# Mutating a nanobody against a DUF4325 domain-containing protein

The target is a DUF4325 domain-containing protein from Sphingobacteriaceae.

Target sequence: MDLMISQVIDGNTAIAPSKGESVHEKIKQALIDQETVILDFTGMELMTTAFLNSAIGQLYAEFSTELLRDKLKIKWISQSDAVLLKKVTDTAKIYFANPADFEGNINERING

Starting nanobody, numbered sequentially along the chain: QVQLQESGGGLVQAGGSLRLSCAASGRISSIYNVGWFRQAPGKEREFVATVLWDDGSTVYADFVKGRFTLSRDNAKNMVYLQMNSLKPEDTAVYYCGANLLDFGVEEADAYLYWGQGTQVTVSS

Predicted structure:
Amino acid sequence: MDLMISQVIDGNTAIAPSKGESVHEKIKQALIDQETVILDFTGMELMTTAFLNSAIGQLYAEFSTELLRDKLKIKWISQSDAVLLKKVTDTAKIYFANPADFEGNINERING
Amino acid sequence: QVQLQESGGGLVQAGGSLRLSCAASGRISSIYNVGWFRQAPGKEREFVATVLWDDGSTVYADFVKGRFTLSRDNAKNMVYLQMNSLKPEDTAVYYCGANLLDFGVEEADAYLYWGQGTQVTVSS
């Protein structure tokens, strides 16, 4: 499945977690159907960690890192957005491995 | 930052072999995988092979399956691409890149750091 994020959220500014939830549900359904998902970042001008965590970070609650590595592909992401996405995915992996120990720390990092 | 430096390119006859090296330095603990890509004149950069930094598992593009072998020396932070049975169509500049994301391992757009490239020329 080729998933153009700007088309899913009907815009090129991705701030709110609710827009991230819309992207998340499309990715999740495709992964349940054992499809490869190509995340197309064409036209994205602003993305926040709140959006990226809702859209992509939360996938680590439901899918293994091996499955995500195998099924998620990327095109047209800017270097600055890739850095943000790395922060989000690194945090998510830690959080879902040790949720009780992490919950206090993640609030500090996200709100800071 | 991660710095990457390729070496080992050159001129070889068809059927011959070359071994490419990629030296990684800097904040290498943040690397998820190191990949080799190649770019022929007038073409886009295309995926060749990658090795995961953690466990050493490898992924190869279909066109190089069976001819190229990727390995890593953790003590030296080196990645090697052994290229055997080379064909004229393997002629390209070969780049190593470092990807920090735990997906997108075959997609050049996911790679944040690149070396300068090393030329491989396979004559018929």

All structures and binding outcomes here are computational predictions, and none comes from an assay.

## Round 1

Binding strength for the variant with tryptophan in place of Tyr32, glutamate in place of Leu100, tyrosine in place of Phe103 and alanine in place of Glu106 is predicted to be far lower than for the starting sequence, which remains the parent. The variant cannot be placed reliably on the target. In the parent, CDR3 residue Phe103 sits among target Leu39, Ile56, Leu72, Ile74 and Leu85, a hydrophobic pocket that may not suit a hydroxyl group.

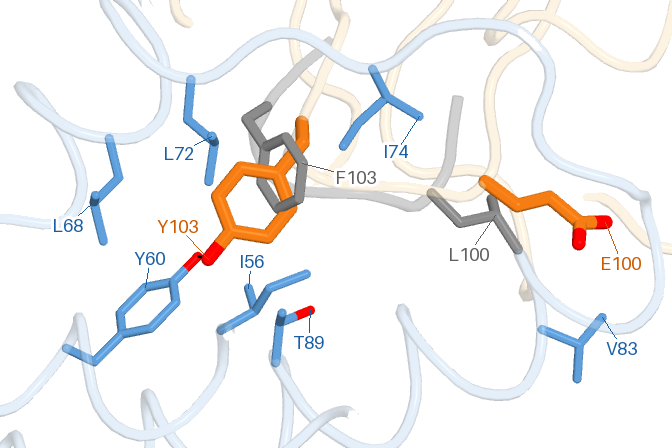
Tyrosine in place of Phe103 and glutamate in place of Leu100 near target Ile56, Leu72 and Ile74, with old side chains gray, new ones orange and target residues blue. Here and below, any dashes link polar atoms that lie close in one sampled model; a bond that most other predictions lack is treated as absent in the text.

## Round 2

The predicted binding verdict on alanine in place of Asp54, proline in place of Gly104, leucine in place of Glu106 and aspartate in place of Glu107 is greatly improved. This variant becomes the parent sequence.

The binder shifts on the target. Gly104 had a backbone hydrogen bond to target Leu72, whereas Pro104 and the previously unengaged position 106 now both bond to the backbone of target Ile74. Leu106 lies against target Lys73 and Lys75, and Asp107 moves from target Lys73 to Lys75 and Trp76, hydrogen-bonding to the latter's backbone. In CDR2, Ala54 only grazes target Arg69, but Asp55 gains a salt bridge to it. Closer pairing with the target's strand plausibly outweighs the loss of Asp102's hydrogen bond to target Tyr60.

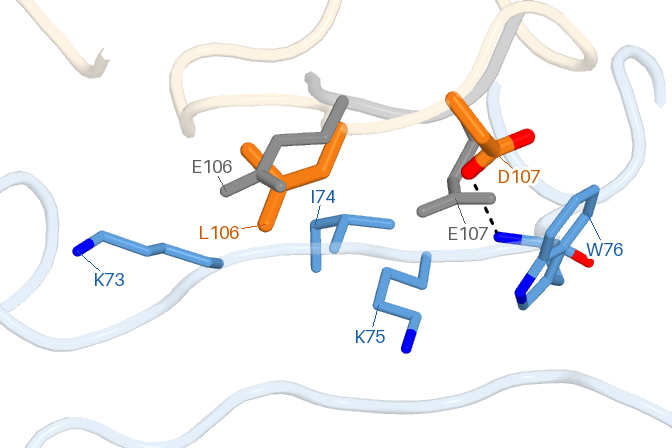
Aspartate in place of Glu107 and leucine in place of Glu106 beside target Lys73 to Trp76, with the old binder laid onto the new pose.

## Round 3

Assuming the binder acquires leucine in place of Pro104 and phenylalanine in place of Tyr111, the modelled complex is much less stable. The parent sequence stays. Both positions keep their contacts, including backbone bonds to target Ile74 and Gln79. Elsewhere, Asp55 loses its salt bridge to target Arg69, and Tyr32 and Val59 lose contact with the target. Proline's rigidity may help hold the loop in its binding shape.

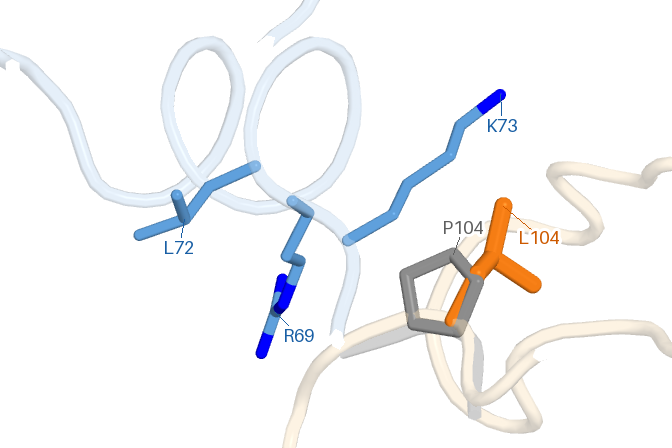
Leucine in place of Pro104 near target Arg69, Leu72 and Lys73.

## Round 4

For this binder, tyrosine in place of Asp102 with phenylalanine in place of Tyr111 is predicted to hinder binding severely, and neither is kept. No dependable complex emerges. The parent's Asp102 forms salt bridges with target Arg69 and Lys93, which a neutral tyrosine cannot reproduce.

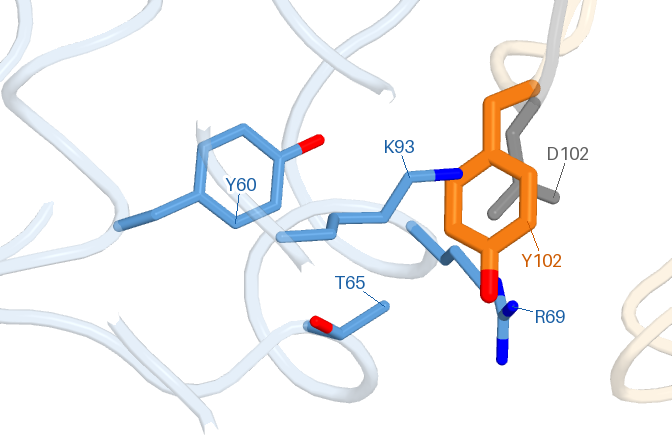
Tyrosine in place of Asp102 near target Arg69 and Lys93, with the variant laid onto the parent's pose.

## Round 5

Predicted binding strength with glutamate in place of Tyr32, tryptophan in place of Asp102, glutamate in place of Phe103 and alanine in place of Asp107 is far lower than for the parent sequence, which stands. The binding geometry is unresolved. Likely costs include removing Asp102's charge and putting a carboxylate where Phe103 meets target Leu68, Leu72, Ile74 and Thr89.

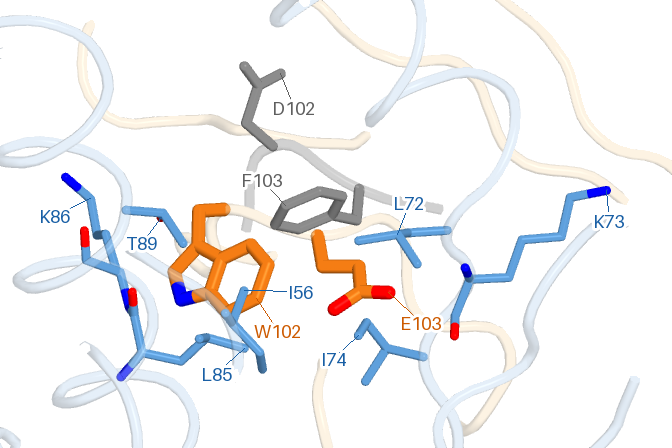
Tryptophan in place of Asp102 and glutamate in place of Phe103 near target Leu72, Ile74 and Thr89, with the variant laid onto the parent's pose.

## Round 6

The computed binding verdict on glutamine in place of Leu100 and phenylalanine in place of Leu101 is much worsened. The pair is dropped, and its position on the target is uncertain. In the parent, Leu100 rests on target Lys86, while Leu101 fits against target Ile74, Ala82, Leu85 and Lys86. A rigid aromatic ring may fit this largely helical surface poorly.

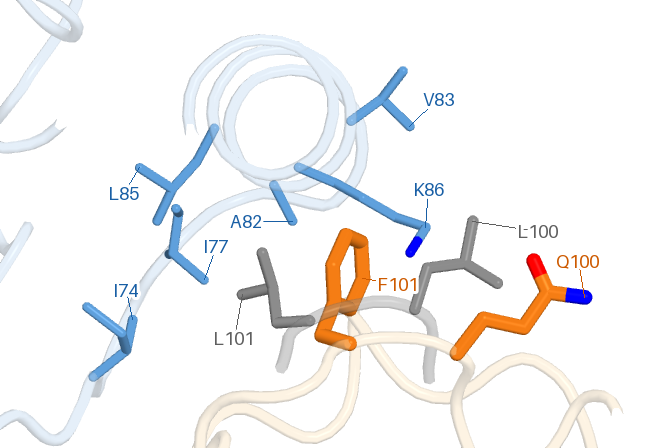
Phenylalanine in place of Leu101 and glutamine in place of Leu100 near target Ala82, Leu85 and Lys86.

## Round 7

With glutamate in place of Asp102, tyrosine in place of Phe103, isoleucine in place of Val105 and asparagine in place of Leu106, the complex is expected to be far less stable. The parent sequence is unchanged. No trustworthy structure results, as with the earlier Tyr103 variant. Asparagine also offers less nonpolar surface than Leu106 to the hydrocarbon stems of target Lys73 and Lys75.

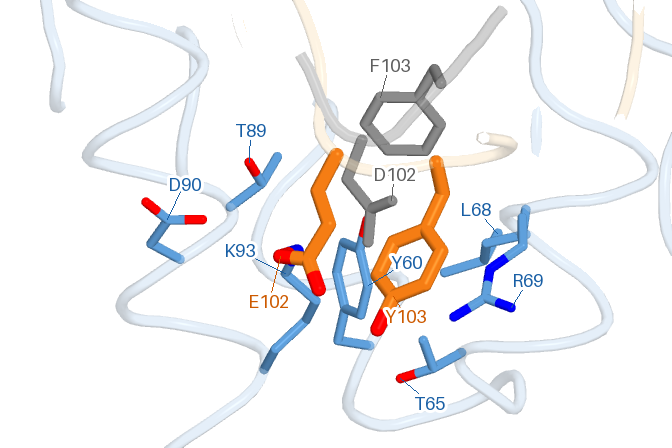
Tyrosine in place of Phe103 and glutamate in place of Asp102 near target Leu68, Arg69 and Lys93.

## Round 8

Asparagine in place of Leu101 with glutamate in place of Asp102 strongly hinders predicted binding, so both are discarded. Asn101 trades leucine's nonpolar contacts for a hydrogen bond to the backbone of target Ala82. Glu102 keeps the salt bridges and bonds to target Tyr60, but approaches the like-charged target Asp90. Lost packing, repulsion or both could be responsible.

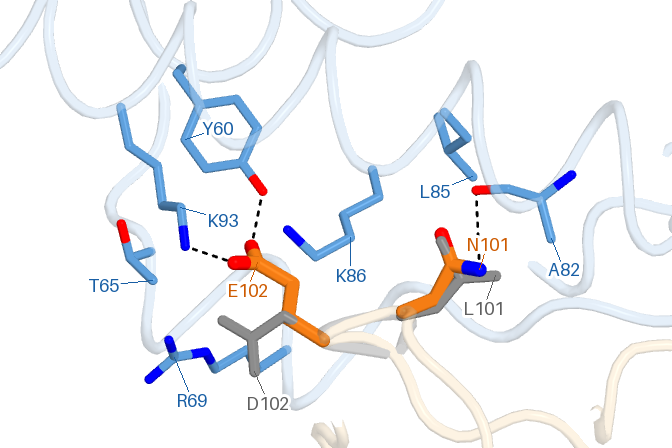
Glutamate in place of Asp102 and asparagine in place of Leu101 near target Arg69, Ala82 and Lys93.

## Round 9

Binding for the variant with tryptophan in place of Phe103 and leucine in place of Ala110 is computed to be far weaker than for the parent sequence, which is retained. The model finds no convincing placement. Tryptophan may overfill the pocket at target Leu68, Leu72 and Ile74, and leucine may crowd target Ile77, Gln79 and Ala82, which Ala110 only skims.

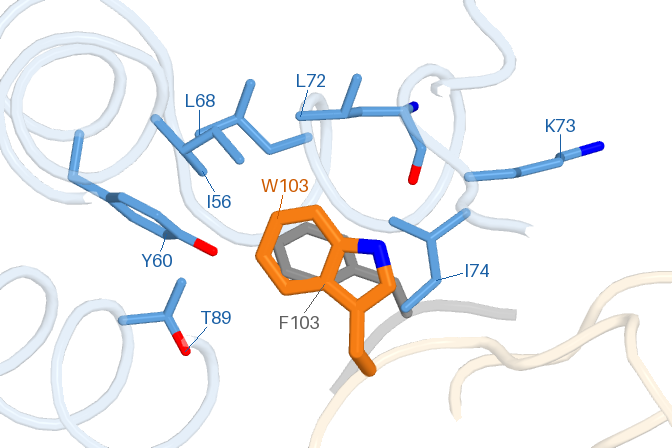
Tryptophan in place of Phe103 near target Leu68, Leu72 and Ile74.

## Round 10

The predicted binding verdict on aspartate in place of Leu100, glutamine in place of Pro104, glutamate in place of Leu106 and serine in place of Asp109 is worsened. The set is not carried forward. Asp100 still meets target Lys86, but Ser109 only brushes target Trp76. Gln104 and Glu106 lose the backbone bonds to target Ile74, suggesting that the loop loosens from the strand.

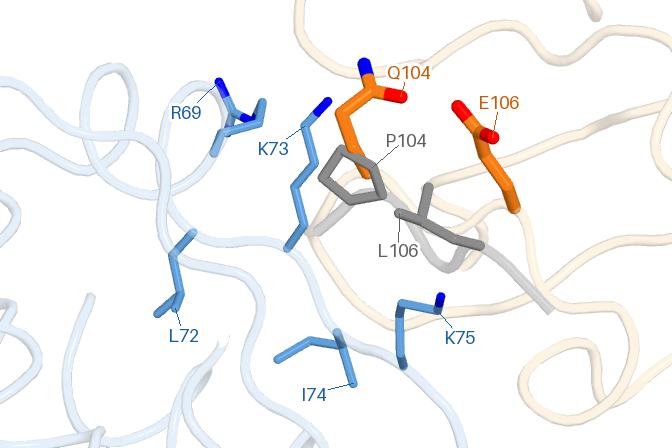
Glutamine in place of Pro104 and glutamate in place of Leu106 beside target Lys73, Ile74 and Lys75.

## Round 11

Assuming the binder takes tryptophan in place of Asp107 and leucine in place of Tyr111, the predicted complex is much less stable, and the parent sequence stays. The variant has no well-defined binding mode. A bulky indole may not fit where the small, polar Asp107 lies against target Lys75 and bonds to the backbone of target Trp76.

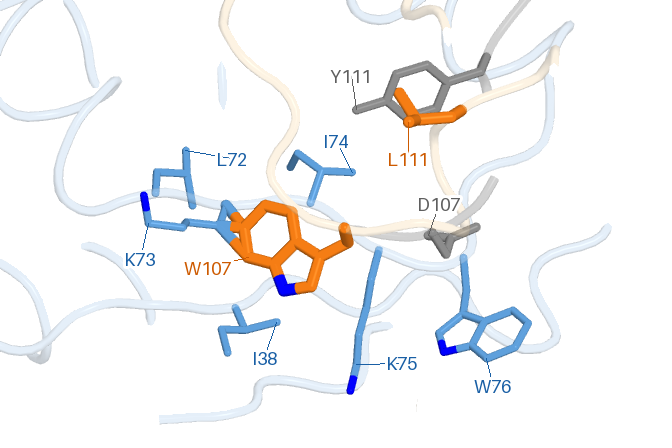
Tryptophan in place of Asp107 and leucine in place of Tyr111, with target Lys73 to Trp76.

## Round 12

For this binder, arginine in place of Leu100 with proline in place of Asp102 is expected to hinder binding greatly. Neither is adopted, and the new contacts cannot be established. The mutations put a positive charge where Leu100 meets target Lys86 and remove the partner of target Arg69 and Lys93, both plausibly unfavorable on this basic surface.

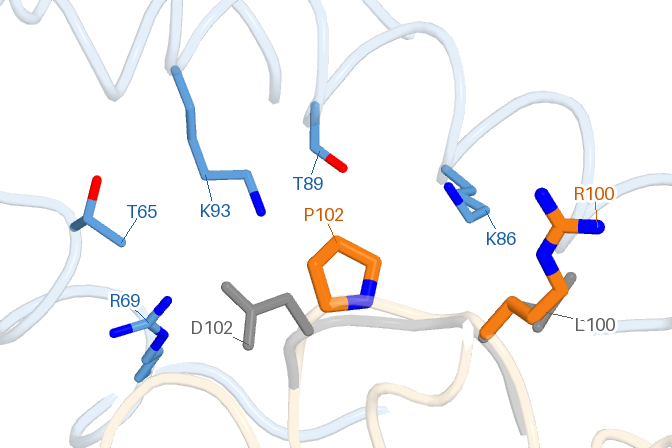
Proline in place of Asp102 and arginine in place of Leu100 near target Arg69, Lys86 and Lys93, with the variant laid onto the parent's pose.

## Round 13

Modelled binding strength with aspartate in place of Tyr32, glutamate in place of Ala54, isoleucine in place of Leu106 and asparagine in place of Asp107 is far below that of the parent sequence, which stands. In CDR1, Asp32 loses tyrosine's contact with target Lys86, and in CDR3, Ile106 loses target Lys73. Yet Glu54 rests against target Arg69, and Asn107 bonds to the backbones of target Trp76 and Ile77 while leaving Lys75. These mixed changes do not clearly explain so large a drop.

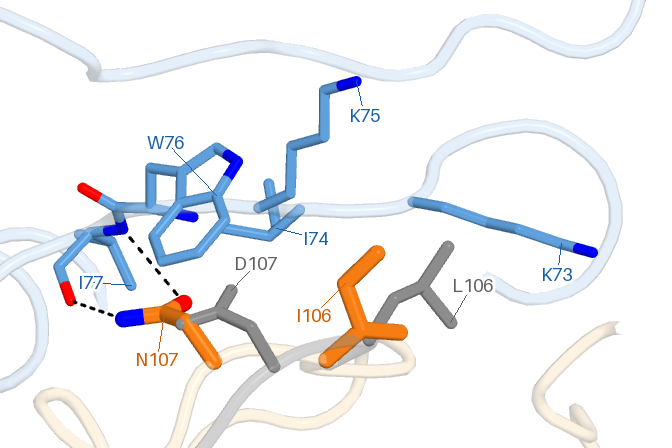
Asparagine in place of Asp107 and isoleucine in place of Leu106 along target Lys73 to Ile77.

## Round 14

The computed binding verdict on leucine in place of Phe103 and isoleucine in place of Leu112 is greatly improved, making this the parent sequence. Leu103 keeps target Leu68, Leu72 and Ile74 but gives up Thr89, while Ile112 meets target Gln79 as leucine did. Pro104 gains contact with target Arg69, and Leu106 with target Ile38. A smaller hydrophobic anchor may let the loop seat better, although the two mutations are not separated.

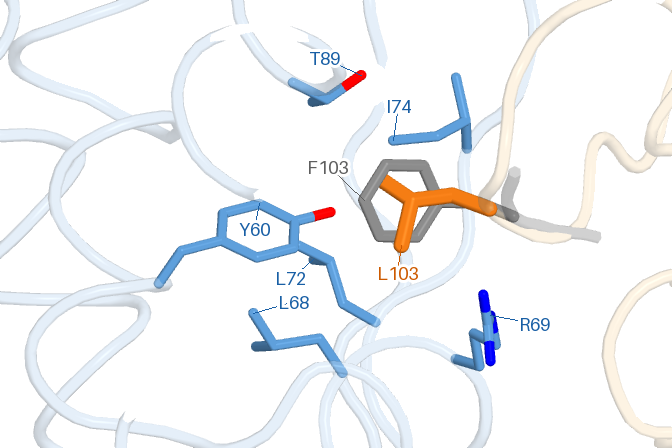
Leucine in place of Phe103 among target Leu68, Leu72 and Ile74.

## Round 15

If the binder acquires arginine in place of Tyr32 and valine in place of Ala110, the complex is predicted to be far less stable. Both are dropped. Arg32 loses tyrosine's faint contacts with target Lys86, Asp90 and Lys93. Val110 presses on target Ile77 and Ala82, but Tyr111 and Ile112 let go of target Gln79, which bonds to Asp109 instead. The added bulk may displace the end of CDR3.

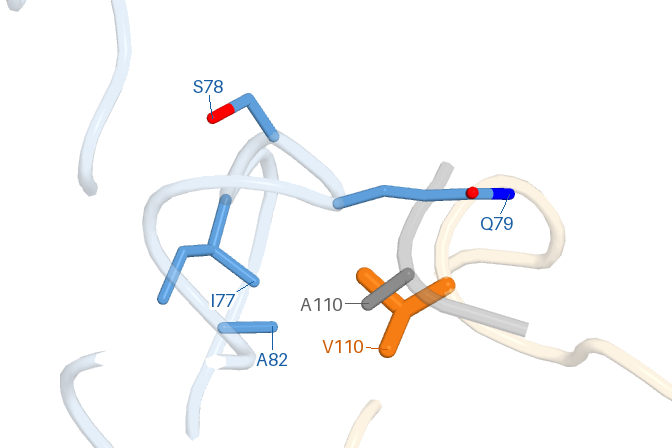
Valine in place of Ala110 near target Ile77, Gln79 and Ala82.

## Round 16

Threonine in place of Ser57 with serine in place of Asp109 helps predicted binding, and both enter the parent sequence. Thr57 grazes target Arg69, as serine did, and also Asp70. Where Asp109 made only glancing contacts, Ser109 lies against target Trp76 and hydrogen-bonds to the backbone of target Ile77. A small hydroxyl appears to suit this target loop, provided the neighboring strand pairing holds, which it does not in round 10.

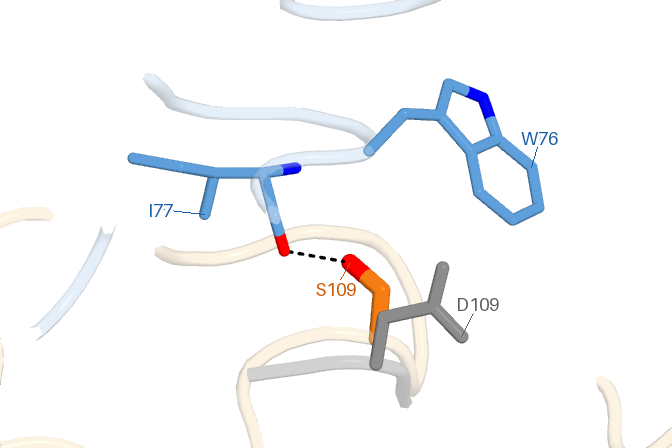
Serine in place of Asp109 beside target Trp76 and Ile77.

## Round 17

Binding with aspartate in place of Val59, aspartate in place of Leu103, phenylalanine in place of Leu106 and glutamate in place of Asp107 is predicted to be far weaker than for the parent sequence, which is kept. No reliable arrangement is found. Burying a charge in Leu103's pocket is a likely cost, and the other mutations alter residues that line target Lys73, Lys75 and Trp76.

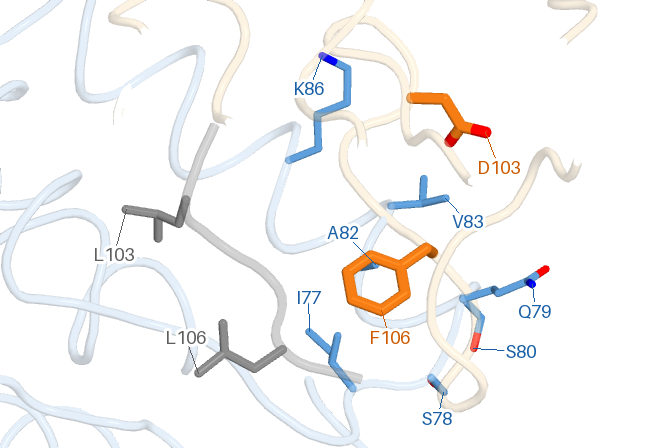
Phenylalanine in place of Leu106 and aspartate in place of Leu103, with target Ile77, Gln79 and Ala82 drawn and the variant laid onto the parent's pose.

## Round 18

The modelled binding verdict on tyrosine in place of Asp55 and serine in place of Leu101 is much worsened, so neither is retained. Tyr55 touches target Arg69 without a salt bridge, and Ser101 loses leucine's hold on target Ala82, Leu85 and Lys86. Asp102 also gives up its bridge to target Arg69 and nears target Asp90. Both electrostatics and packing appear to suffer.

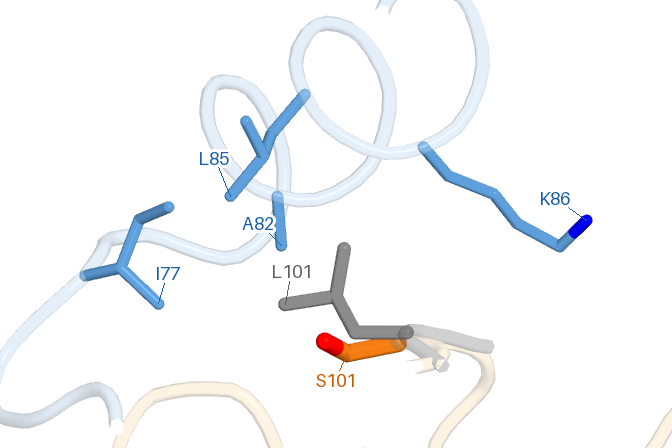
Serine in place of Leu101 near target Ala82, Leu85 and Lys86.

## Round 19

Assuming the binder gains leucine in place of Asp102 and lysine in place of Pro104, the computed complex is far less stable, and the parent sequence stays. Its structure cannot be assigned with confidence. Leucine cannot form Asp102's salt bridges, and lysine may be repelled by target Arg69 and Lys73, which flank Pro104.

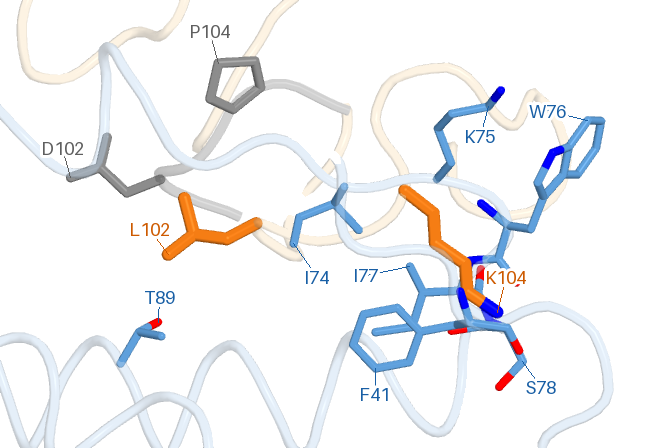
Leucine in place of Asp102 and lysine in place of Pro104, with target Ile74 to Ile77 drawn and the variant laid onto the parent's pose.

## Best design and target preferences

The best design comes from round 16 and carries Ala54, Thr57, Leu103, Pro104, Leu106, Asp107, Ser109 and Ile112. It is predicted to bind far better than the starting nanobody, through a confidently modelled interface.

Final sequence: QVQLQESGGGLVQAGGSLRLSCAASGRISSIYNVGWFRQAPGKEREFVATVLWADGTTVYADFVKGRFTLSRDNAKNMVYLQMNSLKPEDTAVYYCGANLLDLPVLDASAYIYWGQGTQVTVSS

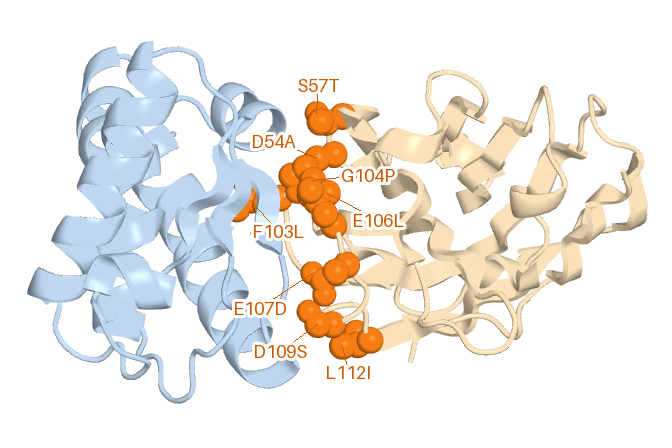
The final complex, with the target pale blue, the binder pale orange and side chains that differ from the start as orange spheres.

Because every round combines mutations, preferences at single positions are inferences. The predictions favor a CDR3 that follows the target's strand and adjoining loop, with Pro104 and Leu106 bonding to the backbone of target Ile74. Short polar side chains, Asp107 and Ser109, engage the backbones of target Trp76 and Ile77, and Tyr111 and Ile112 hold target Gln79.

They also favor medium-sized aliphatic anchors: Leu103 against target Leu68, Leu72 and Ile74, and Leu100 and Leu101 on the target helix bearing Ala82, Leu85 and Lys86. Target Arg69 suits aspartates at binder positions 55 and 102, the latter also reaching target Lys93.

The predictions argue against polar, charged or oversized residues at binder position 103, polar residues at 101, and removing or lengthening Asp102. Replacing Pro104, enlarging Ala110 and adding positive charge near the target's basic residues are likewise disfavored.